Side-chain substitutions in a minibinder against an AAA lid domain

The target was a bacterial ChlI/MoxR AAA lid domain-containing protein.

Target sequence: MFNIKVDYPSEEEEFEIVDTTTSREAATPVNVLSADDIVNIQRLIRRVPVSEHVLKYAVKLVRTSRDENLDDIGGYLSWGAGPRAGQYLILGSKARAIMMGRTTCDIEDVRAVAYPVLRHRLVTNFRAEADGVTADDLIGRLLEKVEP

Starting binder sequence: MSGDDRTEAFKEALMEQFGADEEEAEIIIRFIEKVRKLRERGKKSGRDARDVEDDFLIFLFDPDDGFDRRYRRR

Predicted complex (target, then binder):
């Protein structure tokens, strides 16, 4: 299996800068996660439980992104987040919990993954481009407006 | 409780709560340790810990969502 090396050049550059001091962990093949390891990690992440409260919060974020009456958010969007965004918010929250050494995910995890999950699922309009408003700006406003 | 004790407790929790076998649990532990080390190096180089977390989330996710968002706009 192929790692998507070309798809994250900035990550590679940062690893090279950090590793100029010859980090042993990054340089040894035994520390590299295999494709099979990634599949196993993904499988375990899906087993992380999620409460109804966390589920409702993720859904509320997605639905609010579609609210055209919010001029400071929906007024900058051609499209709010699609139906799969809620699933990715929860999956990302579970992944973050595992990365932090926890077996449960919480509101904090949803808020943290909102940026990488929603960044590519919100479609900004011409007004956003004209005003210099980015998807990340709108995600921040969304997180401020939606209470857990 | 020491860092090694916390790691062993988490490993046992993975096995008990998620039905992971020992090999699966060890893969997760190695993954967590790699993430922690990268976050520590990022702090020393001024990189935001969230950028490191985002890179791992993108790495773990299936990138097939391009069909849904882009094709609808034309």
């Amino acid at each position: 299996m192929f790692n998507i090396k070309v798809d994250y050049p900035s990550e590679e550059e940062e690893f090279e800068i950090v590793d100029t001091t010859t980090s042993r962990e990054a340089a040894t093949p035994v520390n590299v996660l295999s494709a099979d390891d990634i599949v196993n990690i993904q499988r375990l992440i899906r087993r992380v439980p999620v409460s109804e409260h966390v589920l409702k919060y993720a859904v509320k974020l997605v639905r609010t992104s579609r609210d055209e009456n919010l001029d400071d958010i929906g007024g900058y969007l051609s499209w709010g987040a699609g139906p799969r965004a809620g699933q990715y918010l929860i999956l990302g929250s579970k992944a973050r919990a595992i990365m932090m050494g926890r077996t449960t995910c919480d509101i904090e995890d949803v808020r943290a993954v909102a940026y990488p999950v929603l960044r590519h699922r919100l479609v900004t309009n011409f007004r956003a481009e004209a005003d210099g408003v980015t998807a990340d700006d709108l995600i921040g406003r969304l997180l401020e407006k939606v209470e857990p | 409780m020491s860092g090694d004790d916390r790691t062993e407790a988490f490993k046992e929790a993975l096995m008990e709560q998620f039905g992971a076998d020992e090999e699966e649990a060890e893969i997760i532990i190695r993954f967590i340790e790699k993430v922690r080390k990268l976050r520590e190096r990022g702090k020393k180089s001024g990189r935001d810990a969230r950028d490191v977390e985002d890179d791992f989330l993108i790495f773990l996710f299936d990138p097939d969502d391009g069909f849904d968002r882009r094709y609808r706009r034309r």

All structures here were modeled rather than measured, so every effect on binding is a prediction.

In the first candidate, Gly19→Arg + Val35→Ala, the binder's predicted hold on the target was weaker. Gly19, in a binder loop, had grazed target Arg47, and Val35, in helix 2, had rested against target Met99. The new model had no reliable binding position, so neither charge repulsion nor lost packing could be confirmed as the cause. The starting design remained the parent sequence.

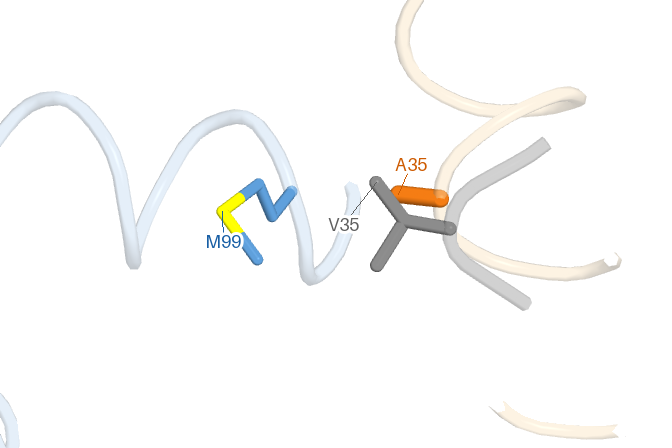
Val35→Ala near target Met99, with the old side chain gray, the new one orange and target residues blue. Each close-up shows one of several predicted models, with close polar atoms joined by dashes; the text counts only contacts that most of the models share.

Arg69→Glu + Arg73→Asn kept predicted affinity about the same. These binder loop positions gave up a glancing contact with target His120 and most of their packing against target Trp79. The binder moved and formed salt bridges to target Arg47 and Asp37, which may have compensated. The parent sequence was kept.

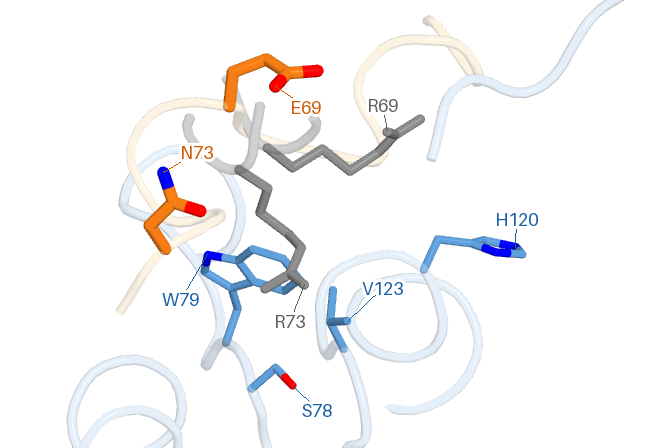
Arg69→Glu + Arg73→Asn, with target Ser78, Trp79, His120 and Val123.

The computed effect of Phe18→Ser + Phe59→Tyr + Arg73→Ser on binding was roughly neutral, and the parent sequence stayed. In binder helix 1, Ser18 lost the ring's packing against target Arg47, Val48, Pro49 and Thr103 but kept the backbone hydrogen bond to Arg47. In helix 3, Tyr59 retained target Ile38 and added Pro29, while Ser73 left Trp79. Salt bridges to target Arg47 and Asp37 appeared again, possibly masking the losses.

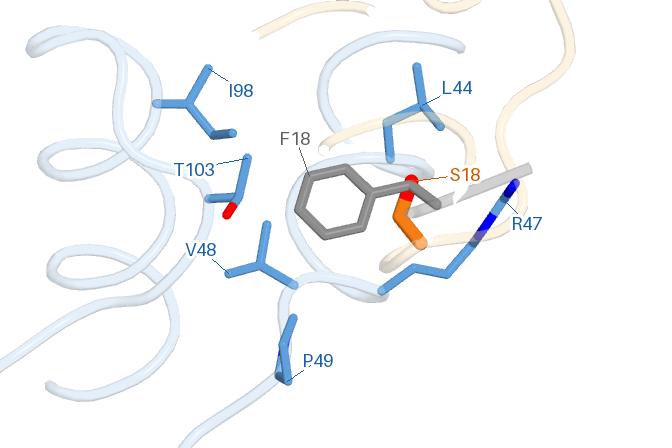
Phe18→Ser, with target Leu44, Arg47, Val48, Pro49, Ile98 and Thr103.

Relative to the parent sequence, Arg30→Glu + Val35→Trp did essentially nothing to predicted binding and was not adopted. In binder helix 2, position 30 lost only a faint contact with target Val30. Trp35 lay against target Met99 just as valine had, suggesting that the site had room for bulk but offered little reward for it.

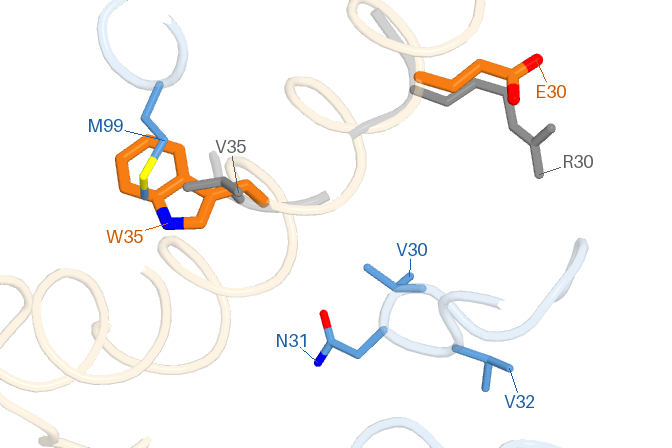
Val35→Trp + Arg30→Glu, with target Val30, Asn31, Val32 and Met99.

Put simply, Ala13→Glu + Asp68→Gln was predicted to stick about as tightly as before. The longer Glu13, in binder helix 1, turned a marginal contact with target Thr103 into packing and a hydrogen bond. However, loop position 68 lost its light contact with target Pro83 and Arg84, and binder Ala20 left target Leu44. The parent sequence stood.

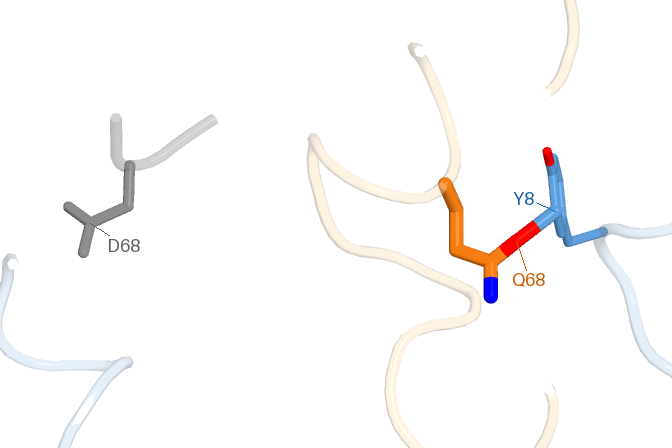
Asp68→Gln near target Tyr8, with the old binder laid onto the new pose.

Glu53→Asp + Phe61→Asn + Asp68→Trp registered as probably making no difference to predicted affinity. In binder helix 3, the shorter Asp53 exchanged a salt bridge with target Arg96 for contact with Met99, and Asn61 kept target Leu91 but lost Tyr88. Trp68 found no lasting partner. Binder Leu57 gained packing against target Ala95 and Arg96, perhaps offsetting the losses. None of the substitutions was retained.

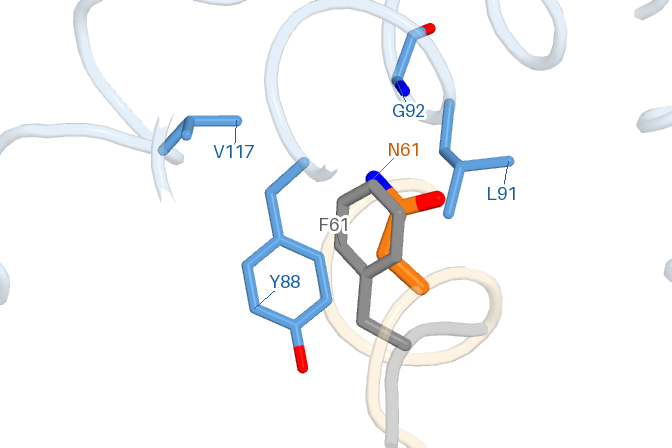
Phe61→Asn, with target Tyr88, Leu91, Gly92 and Val117.

In the Arg47→Phe candidate, the modeled hold on the target was weaker, and the substitution was dropped. The binder's own Arg47 sat in a loop without a consistent target partner, yet with phenylalanine there the binder could not be placed with confidence. The contacts did not explain this result.

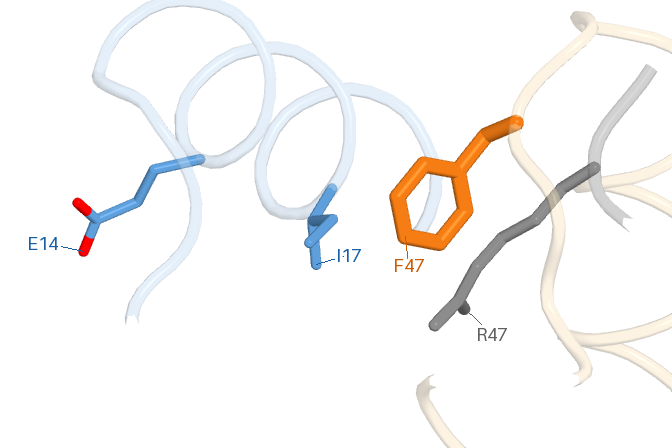
Binder Arg47→Phe, with target Glu14 and Ile17.

Phe56→Thr raised predicted affinity greatly and gave a new parent sequence. Both side chains, in binder helix 3, lay against target Met99. The gains came elsewhere: binder Phe18 reached target Leu44, Leu60 reached Ile41 and Pro63 reached Val117, although Ala20 left Leu44. The smaller threonine plausibly let the surrounding surfaces settle together more closely.

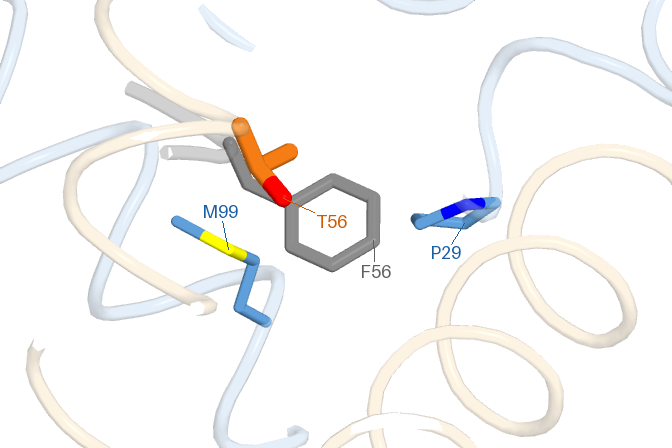
Phe56→Thr, with target Pro29 and Met99.

The predicted effect of Gly3→Glu + Phe10→His + Arg73→Asn was negative, so the parent sequence was unchanged. Binder position 3 stayed clear of the target, and position 73 lost only slight contacts with target Ser78 and Trp79. In helix 1, Phe10 had covered the target loop of Gly101, Arg102 and Thr103, whereas His10 reached only Gly101. That was a likely cause, although this candidate did not isolate it.

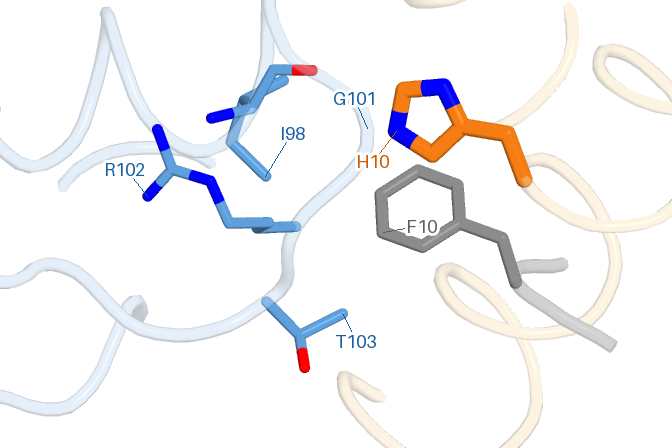
Phe10→His, with target Ile98, Gly101, Arg102 and Thr103.

What Ile27→Leu + Asp54→Glu + Phe61→Met did to computed binding was reduce it, and the set was discarded. Binder Leu27, in helix 2, kept target Asp37 and Ile41, and Glu54, in helix 3, added a salt bridge to target Arg119. Met61 kept target Leu91 but traded Gln42 and Ile45 for Gly92 and Val117, while binder Leu60 lost target Ile41. The new salt bridge apparently could not pay for the rearranged packing.

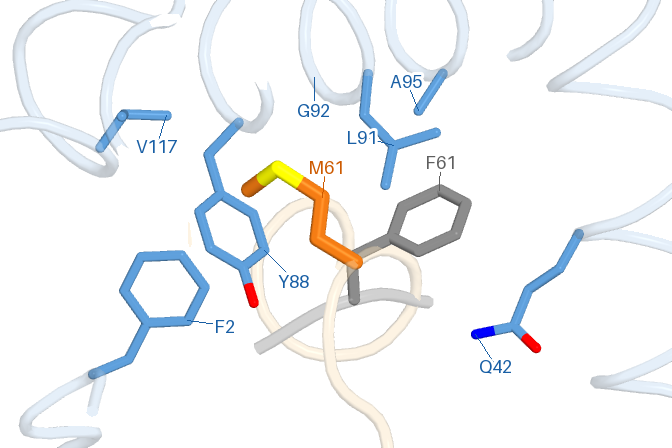
Phe61→Met, with target Gln42, Tyr88, Leu91, Gly92 and Val117 among the residues drawn.

Phe18→Leu + Phe31→Ile was predicted to make the binder stick less tightly and was also set aside. Binder Leu18 no longer lay against target Arg47 and Pro49, though its backbone hydrogen bond survived. In helix 2, Ile31 kept target Ile41 but swapped Met99 for Leu33. Smaller side chains may have covered these surfaces less well, but the earlier tolerance of Ser18 cautioned against blaming position 18 alone.

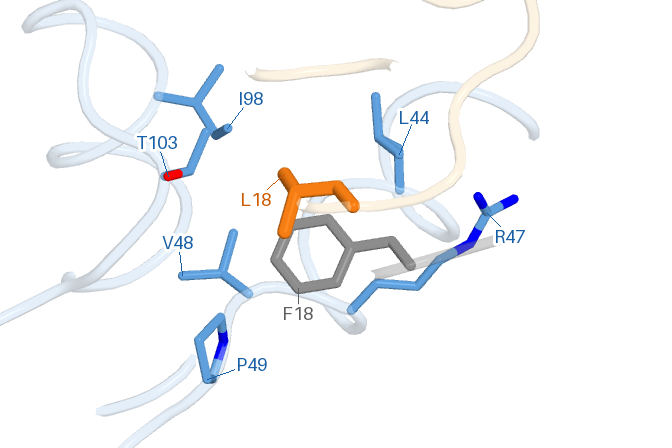
Phe18→Leu, with target Leu44, Arg47, Val48, Pro49, Ile98 and Thr103.

Ile27→Ser + Phe31→Ile came with a predicted loss of affinity and was not kept. Binder Ser27 replaced packing against target Asp37 and Ile41 with hydrogen bonds to Asp37 and Asn40. Ile31 touched more target residues than phenylalanine had, but binder Ile28 and Ile32 left target Ile98, and Thr56 left Met99. Hydrogen bonds, which compete with water, may have been a poor exchange for that nonpolar contact.

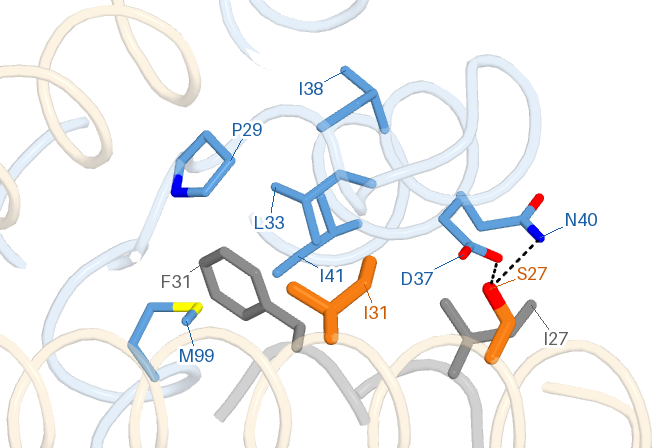
Phe31→Ile + Ile27→Ser, with target Leu33, Asp37, Asn40, Ile41 and Met99 among the residues drawn.

In the Lys37→Arg + Leu38→Lys + Asp65→Asn candidate, the predicted hold was stronger, and it became the parent sequence. Binder positions 37 and 38, in helix 2, had no stable target partners before or after. Loop position 65 exchanged a salt bridge with target Arg84 for a backbone hydrogen bond to Arg121. Binder Phe67 settled against target Gly92 and Val117 as Pro63 withdrew. A better seated loop was a plausible explanation, but no single substitution could be credited.

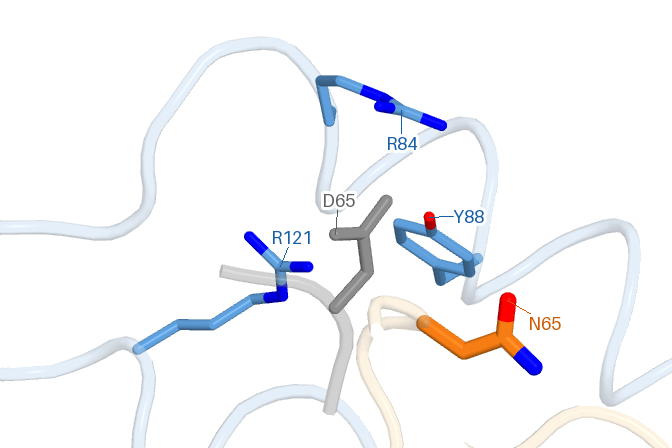
Asp65→Asn, with target Arg84, Tyr88 and Arg121.

Arg39→Gln + Asp68→Arg raised predicted affinity and was carried forward as the parent sequence. In binder helix 2, Gln39 gave up contact with target Met100. Loop position 68 kept its backbone-to-backbone hydrogen bond with target Pro116 and traded a salt bridge to Arg119 for a backbone hydrogen bond there and packing along Arg119 and His120. Binder Leu14 also reached target Leu44. Arginine's long side chain may have contributed enough packing to outweigh the like charges, though the substitutions were not separated.

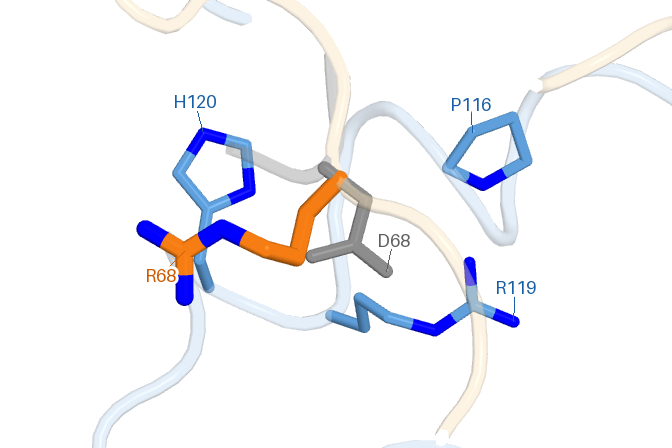
Asp68→Arg, with target Pro116, Arg119 and His120.

The modeled effect of Phe10→His + Ile58→Met was strongly negative, and the parent sequence was retained. Binder His10 again lost target Arg102 and Thr103, while Met58, in helix 3, merely brushed target Pro116. As the binder moved, its Leu14 left target Leu44 and its Ile32 left Met99.

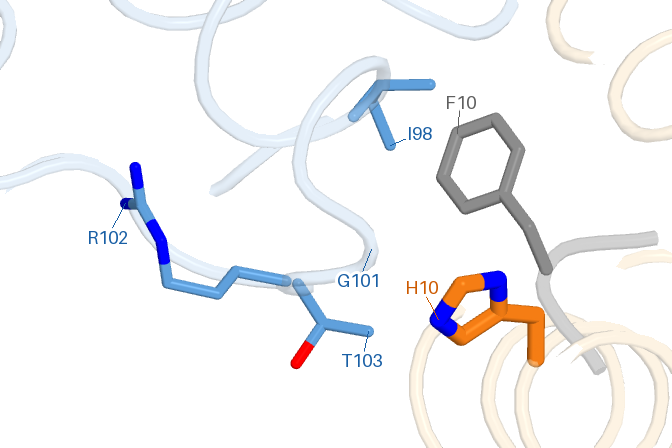
Phe10→His, with target Ile98, Gly101, Arg102 and Thr103.

Relative to the same parent sequence, Phe10→His alone sharply reduced predicted binding and was rejected. Binder His10 touched only target Gly101, and Leu14 and Ile32 lost the same partners as before. This substitution was therefore sufficient for a large loss, probably because the smaller, more polar ring could not anchor helix 1 across the target loop.

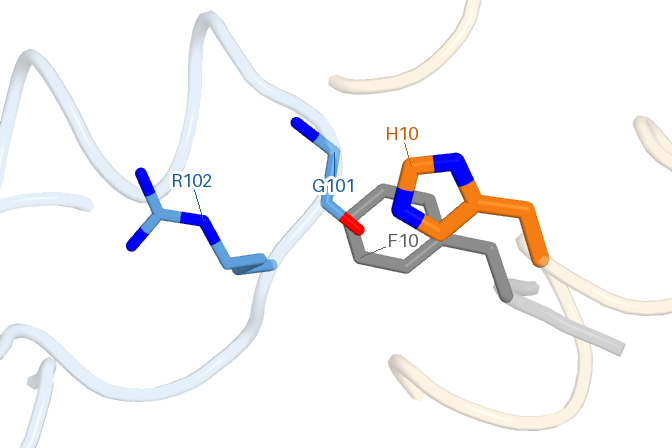
Phe10→His near target Gly101 and Arg102, with the old binder laid onto the new pose.

The best design carried Lys37→Arg + Leu38→Lys + Arg39→Gln + Phe56→Thr + Asp65→Asn + Asp68→Arg. It was predicted to bind far better than the starting design, with a confidently modeled interface.

Final binder sequence: MSGDDRTEAFKEALMEQFGADEEEAEIIIRFIEKVRRKQERGKKSGRDARDVEDDTLIFLFDPDNGFRRRYRRR

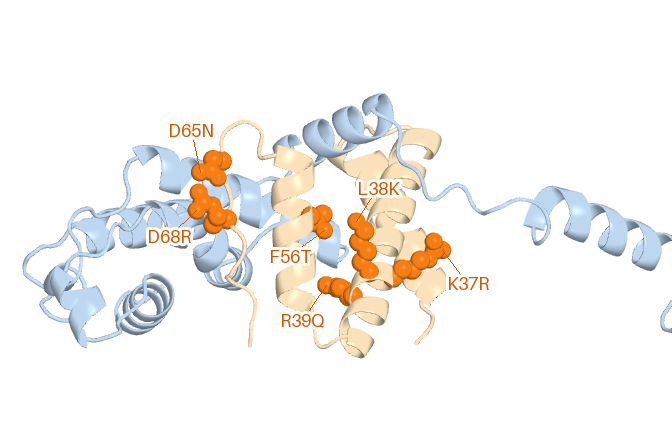
The whole final complex, with the target pale blue, the binder pale orange and side chains that differ from the start as orange spheres.

The predictions favored a largely nonpolar interface with polar contacts around it. The clearest preferences in the binder were phenylalanine over histidine at position 10, across target Gly101 to Thr103, and a small threonine over phenylalanine at position 56, beside target Met99. Hydrophobic binder residues at 14, 18, 27, 28, 31 and 32 covered target Leu33, Ile41, Leu44, Ile98 and Met99, while those at 57 and 59 to 61 extended the surface to target Ile38, Ile45, Leu91 and Gly92. On evidence from combined substitutions, the models also favored a binder loop with Asn65, Phe67 and Arg68, which combined packing and backbone hydrogen bonds along target Pro116 to His120.

The models argued against histidine at binder position 10, phenylalanine at binder position 47 and, less directly, isoleucine at 31 or serine at 27. Extra salt bridges did not reliably improve predicted binding, and the target appeared to reward well-fitted packing more than added bulk or charge pairing.